Fitting a nanobody to a DUF2750 protein

How does a binder hold a surface where acidic side chains sit among oily and aromatic ones? Burying a nonpolar group pays, but taking water from a charge or a backbone amide costs energy unless a new partner replaces it. This site on a DUF2750 domain-containing protein from Gammaproteobacteria poses that problem.

Target sequence: MSKLTSDIQANLELFVAETQQSKLVWGMRNEEGWLSCDSTEFENSEVMPFWSSKEDAQTHNVEEWSDFEVLEIPLDIFVEDWLLTLAEDGVLVGTNWNSQLEGKELEPSDLAKMYLD

Starting nanobody: QVQLVESGGGLVQAGGSLRLSCAASRRLFMLSSMAWFRQAPGKEREFVAKIGWYPDTTTYGDSVKGRFTISRDKGKNTVYLQMDSLKPEDTAVYYCAAFFPRVVGGRPVTHDYWGQGTQVTVSS

A model of the two together, with the target as the first chain:
Amino acid sequence: MSKLTSDIQANLELFVAETQQSKLVWGMRNEEGWLSCDSTEFENSEVMPFWSSKEDAQTHNVEEWSDFEVLEIPLDIFVEDWLLTLAEDGVLVGTNWNSQLEGKELEPSDLAKMYLD
Amino acid sequence: QVQLVESGGGLVQAGGSLRLSCAASRRLFMLSSMAWFRQAPGKEREFVAKIGWYPDTTTYGDSVKGRFTISRDKGKNTVYLQMDSLKPEDTAVYYCAAFFPRVVGGRPVTHDYWGQGTQVTVSS
């Protein structure tokens, strides 16, 4: 049962709140690597999507995406290692994209700041 | 511009060592698998080693296991292949490659990028 809606800002706020509570972030990978997408907002940009719950990530794990597995990443490693790595590569972060694949695309540094407050 | 650039190849005596480097553009460090392949004259391209990202899981081809080590330096956007106990049959052009899944037209596909290769020659 997904908590995600068409309210993209609320979904971002839920991402931060739930990951702070669970200490986990969820992403998708297969044998070749972790999934990325073309940005819908920025030309020639890549976005890596993440979710704050396994259930919300698994809503996308169907049909042509069924080859992927949904895996947890410890929040401290996500903030301290993954966000830094993605920033170095110029990759944006997607947070709690809903069933229509709508959601925020953030600079990794902007997302990281939300955990400092 | 996306590029993989190999370096460090050369001539070496059997039993010797070489370290190959693969410098990648920033766009190729997007949580991909990076790998080395090799091709000897008249033979099919052969898998040598692969390193994933988070975790940095390594796998090796049977003919090089125990002698070769793949590693990643995230600060330099570089993957290394340390080749020890080299044999004449290791003589080949060595290629760096990067693989990752990316959604194109709503569909995940495996993308790959390849370097131009660096020659390694192991003499008896």

All structures and binding effects here come from computation rather than measurement. Numbering runs sequentially along each chain, not by an antibody convention. Each round modifies the baseline, the best design so far, and is compared with it.

Q: True or false: P101L, in the binder's CDR3, strengthens binding to the target.

A: False; predicted binding gets weaker, and the baseline keeps P101. The proline nestles against target N30, E32, G33, W34, L35 and F68, while its backbone hydrogen-bonds to that of target S36. The leucine variant cannot be placed reliably, so its contacts are unknown. Proline's compact ring probably both fits this spot and shapes the loop.

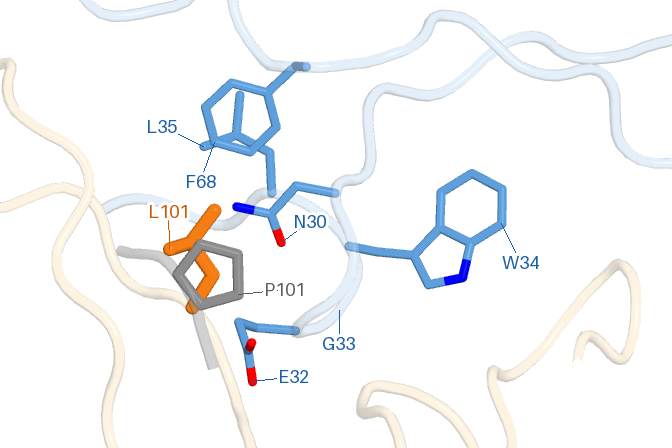
P101L is shown near target N30, W34, L35 and F68, with the old side chain gray, the new one orange and target residues blue. Dashes in these pictures mark polar contacts in a single prediction; a bond that most other predictions lack is treated as absent in the text.

Q: Will F99N, also in CDR3, let the binder engage the target more strongly?

A: No, less strongly in the prediction, so F99 stays. Its ring rests against target E32, whereas the asparagine variant has no dependable modelled position. A small amide may be unable to replace the ring's broad surface or its support for the loop.

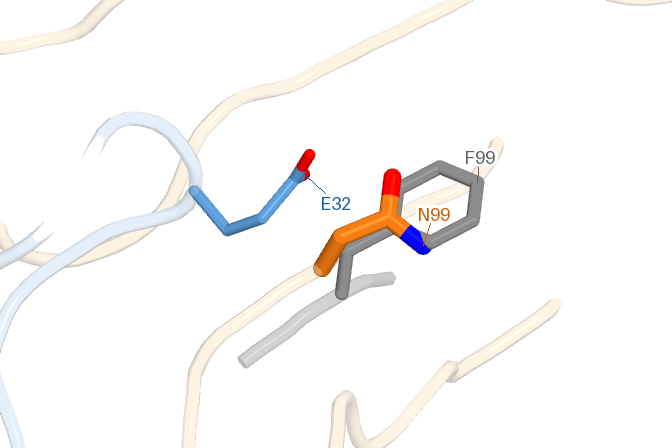
F99N is shown beside target E32.

Q: Does pairing R102A with V103T in CDR3 weaken the interaction?

A: Yes, the computed interaction weakens, and neither change is kept. Binder R102 forms salt bridges with target D38 and E46. Binder V103 lies against target L35, C37 and W65 and pairs its backbone with S36. How the variant binds is uncertain. Losing the charge or adding a hydroxyl to a nonpolar contact could each hurt, and this round cannot separate them.

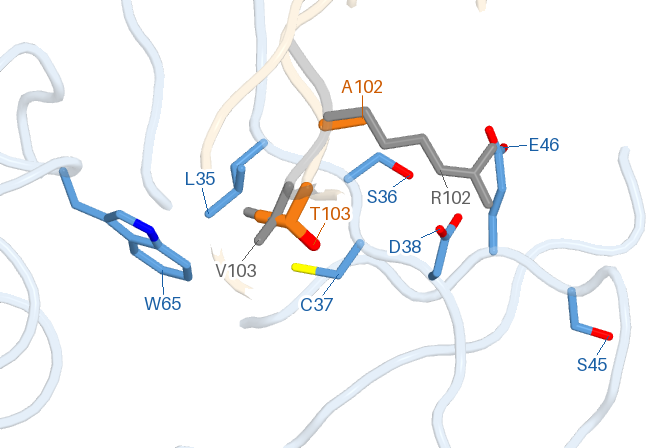
R102A and V103T are shown with target L35, C37, D38, E46 and W65.

Q: Real talk, is G106N in CDR3 bad news for binding?

A: No, the predicted news is neutral, and the baseline stands. Glycine and asparagine both hydrogen-bond to target W65 through their backbone, which may be why the added side chain matters little.

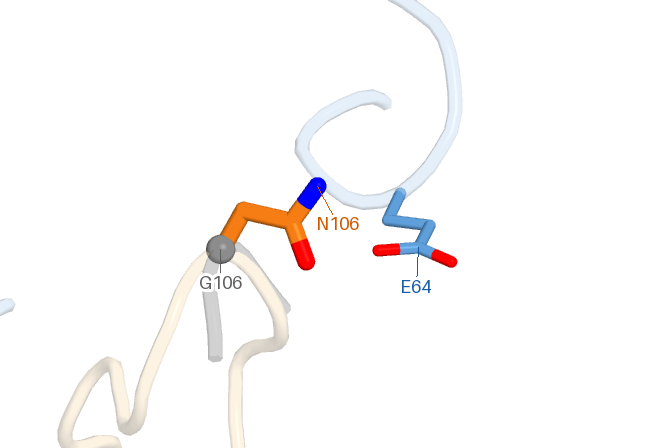
G106N is shown near target E64.

Q: True or false: K50L, in CDR2, strengthens binding.

A: False; modelled binding is essentially unchanged, so K50 remains. The lysine only grazes target E31, and leucine makes no lasting contact. Hydrogen bonds appear from binder S33 to the target E31 backbone and from binder T110 to target E32, but bring no clear net gain.

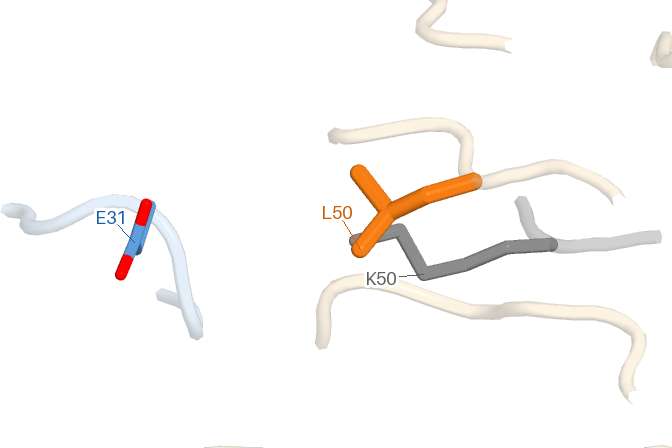
K50L is shown beside target E31.

Q: Will Y54F, in CDR2, give the binder a stronger hold?

A: No, the expected hold is about as strong, and Y54 stays. Tyrosine leans on target I77, while phenylalanine, lacking the hydroxyl, just brushes target R29. Neither the hydroxyl nor the I77 contact seems decisive in this baseline.

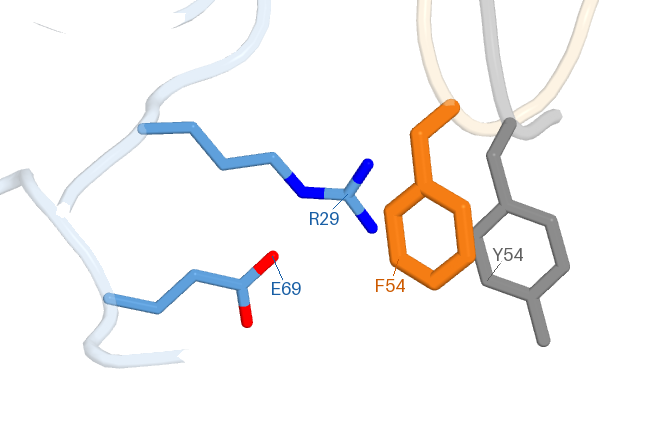
Y54F is shown with target R29 and E69, the old binder overlaid on the new pose.

Q: Does P108G, in CDR3, weaken the interaction between binder and target?

A: Yes, it weakens the predicted interaction and is dropped. Proline sits against target E64, W65 and F68; the glycine variant yields no trustworthy arrangement. Glycine offers no side chain to those aromatic rings and makes a loop more flexible, either of which could explain the loss.

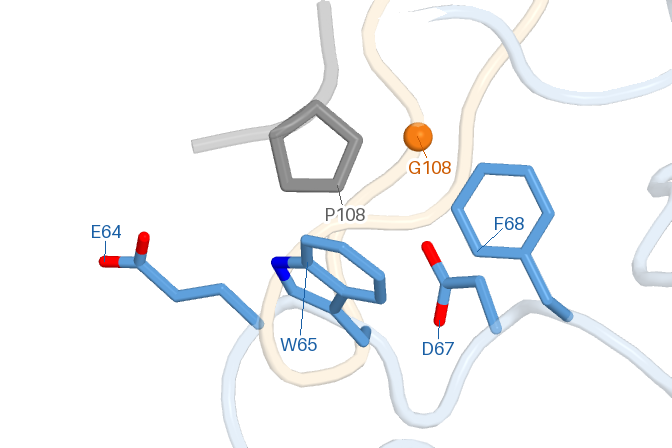
P108G is shown with target E64, W65, D67 and F68, the variant overlaid on the earlier pose.

Q: Is L31F, in CDR1, bad news for binding?

A: No, good news: predicted binding rises sharply, and this becomes the baseline. Leucine contacts target M48, W82 and L86 and makes a backbone-to-backbone hydrogen bond with target W34. Phenylalanine preserves all of that and adds packing against target W34 and T85. The larger, flat ring appears to fill this tryptophan-lined hydrophobic patch more completely.

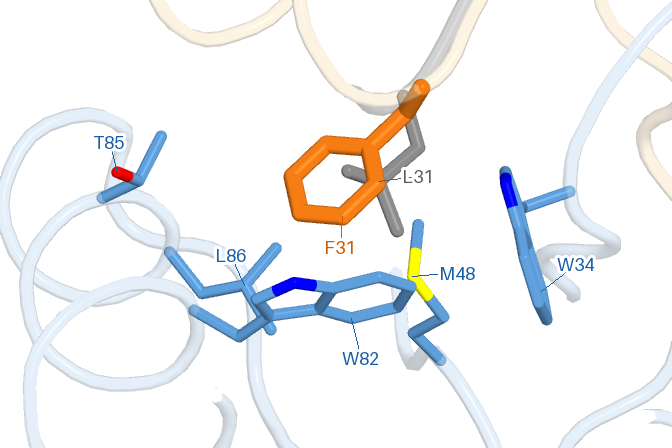
L31F is shown among target W34, M48, W82, T85 and L86.

Q: True or false: M30E, next door in CDR1, strengthens binding.

A: False; computed binding gets far weaker, and M30 stays. Methionine rests on target T85. With glutamate the binder adopts a different pose, and the new side chain hardly reaches target I77. A plausible cause is that a carboxylate both removes nonpolar surface and is repelled by acidic target residues near T85, such as D81.

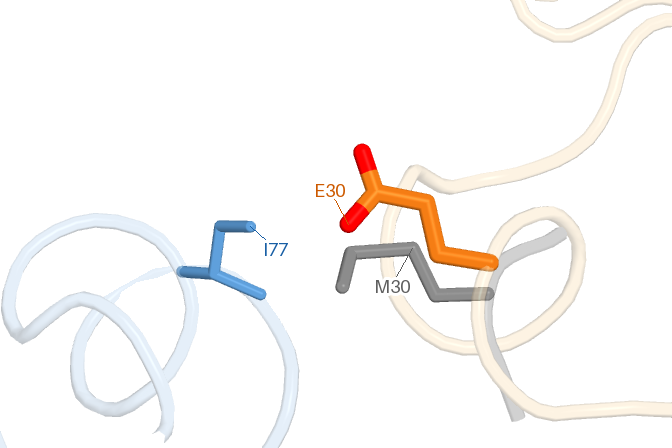
M30E is shown with target I77, the old binder overlaid on the new pose.

Q: Will F31I in CDR1, together with Y54W in CDR2, let the binder engage more strongly?

A: No, less strongly by prediction, so both are discarded. Isoleucine at binder position 31 retains the backbone bond to target W34 and the M48 contact, but loses packing on W34, W82, T85 and L86. At binder position 54, a backbone bond to target R29 gives way to tryptophan contacts with target W34, P74 and I77 and a hydrogen bond to the E72 backbone. Binder R27 also gains contact with target V91. The lost phenyl ring may outweigh these additions, though neither change is isolated.

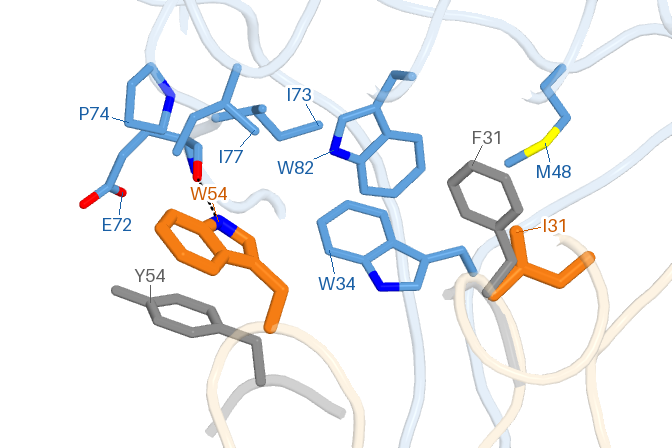
F31I and Y54W are shown with target W34, M48, E72, P74, I77 and W82.

Q: Does combining F100Q and P108V in CDR3 weaken the interaction?

A: No, the modelled interaction tightens, and both enter the baseline. Binder F100 only skims target E32 and S36, whereas glutamine hydrogen-bonds to the target W34 backbone. Binder V108 keeps proline's contacts with target E64 and F68 and adds a bond from its own backbone to E64. It gives up target W65, and binder G106 loses its bond to that residue too. Satisfying a target backbone group may help, and valine, unlike glycine, still offers nonpolar bulk, but the gain belongs to the pair.

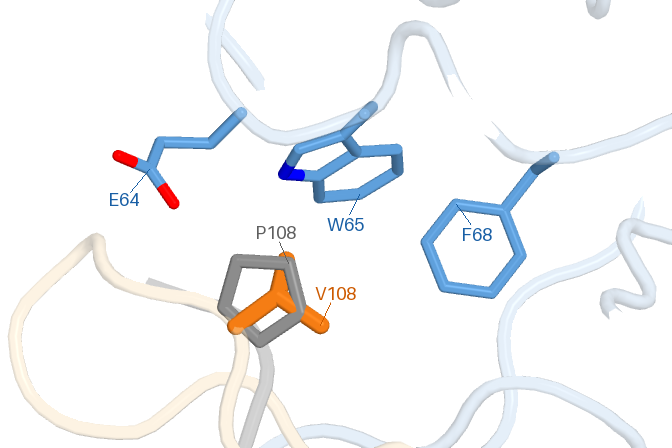
P108V is shown with target E64, W65 and F68.

Q: Frankly, is R26L in CDR1 bad news for binding?

A: Yes, predicted binding suffers, and R26 is retained. In this baseline the arginine forms a salt bridge with target D81 and lies against T85. Leucine keeps only the T85 contact, which suggests that the charge pairing is what counts.

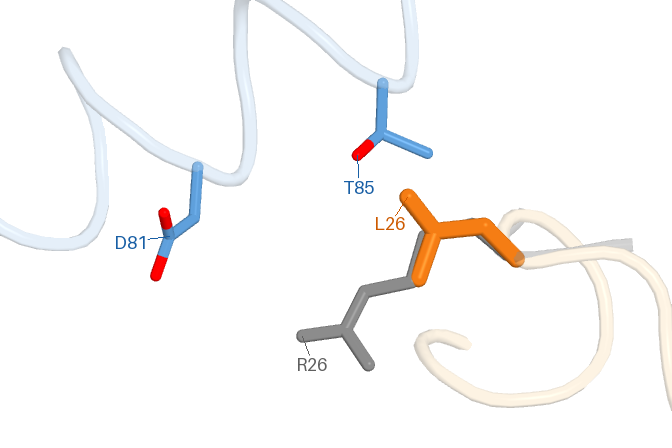
R26L is shown beside target D81 and T85.

Q: True or false: V104I, in CDR3, strengthens binding.

A: False; computed binding is essentially unchanged, and the baseline stands. Both side chains make only glancing contact with target D38, so the extra carbon presumably has little to press against.

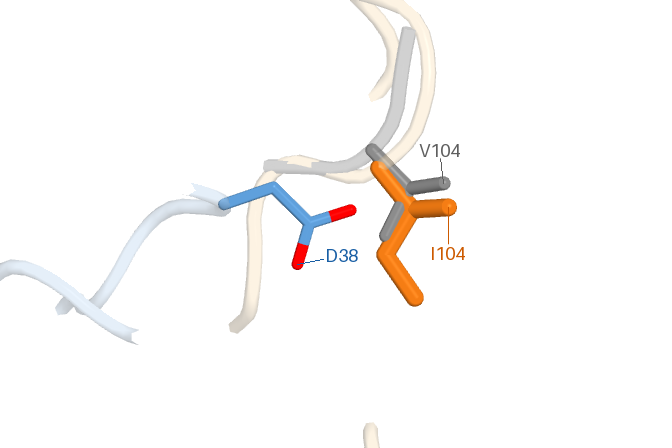
V104I is shown near target D38.

Q: Will F31L in CDR1, with Y54F in CDR2, make the binder hold on more strongly?

A: No, it is expected to hold less strongly, and neither change is kept. Leucine at binder position 31 maintains the backbone bond to target W34 and packing with W34, M48 and W82, but loses L86. Binder position 54 trades packing on target R29 for a backbone hydrogen bond to it. Since Y54F alone is neutral in an earlier baseline and L31F alone is strongly favorable, the return to leucine is the likelier cause.

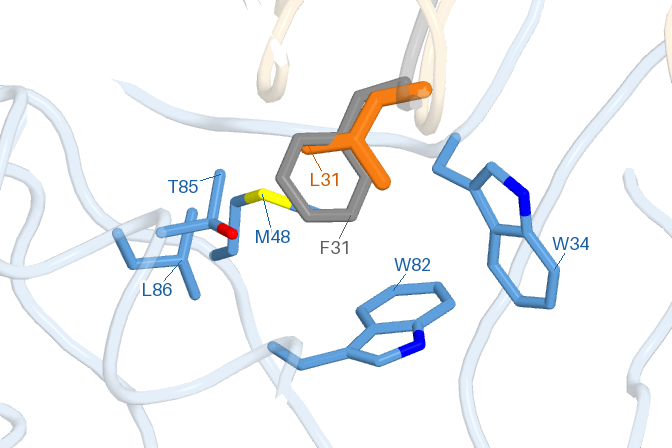
F31L is shown among target W34, M48, W82, T85 and L86.

Q: Does M30I in CDR1, combined with V104I and H111Q in CDR3, weaken the interaction?

A: No, the predicted interaction tightens, and all three join the baseline. Binder I30 keeps methionine's contacts with target W82 and T85 but not D81. Binder I104 still only grazes target D38, and neither histidine nor glutamine at binder position 111 holds a steady contact. Binder P101 gains a further backbone hydrogen bond to target S36. These small shifts do not clearly explain the improvement, and no single change can claim it.

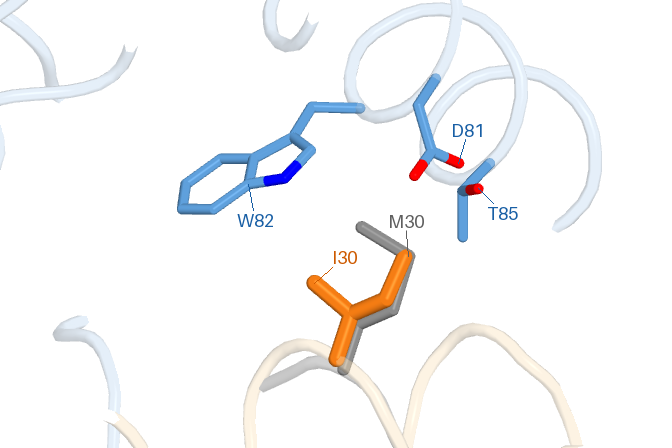
M30I is shown with target D81, W82 and T85.

The best design overall carries M30I, L31F, F100Q, V104I, P108V and H111Q. It is predicted to bind far better than the start, with a confidently modelled interface.

Final nanobody: QVQLVESGGGLVQAGGSLRLSCAASRRLFIFSSMAWFRQAPGKEREFVAKIGWYPDTTTYGDSVKGRFTISRDKGKNTVYLQMDSLKPEDTAVYYCAAFQPRVIGGRVVTQDYWGQGTQVTVSS

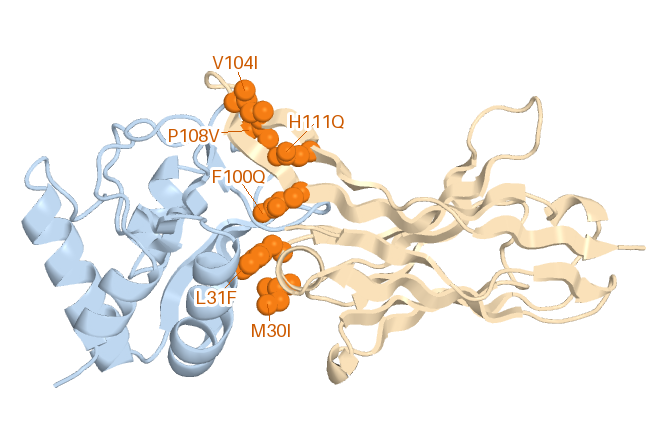
The whole final complex is shown with the target pale blue, the binder pale orange and side chains that differ from the start as orange spheres.

Q: What does this target want from a binder?

A: In CDR1, the predictions favor phenylalanine at binder position 31, against target W34, M48, W82 and L86. They also favor a nonpolar residue at binder position 30, beside target W82 and T85, and arginine at binder position 26 to pair with target D81.

In CDR3, they favor keeping binder F99 against target E32, and binder P101, R102 and V103 along the target strand around S36, where backbone bonds combine with close packing and salt bridges to target D38 and E46. Glutamine at binder position 100 and valine at 108 are favored together, reaching the target W34 backbone and F68 respectively. Binder positions 50, 54, 104 and 106 tolerate the single changes tried.

The predictions argue against an acid at binder position 30, a smaller aliphatic residue at 31, leucine at 26 or 101, asparagine at 99, glycine at 108, and the pairing of R102A with V103T.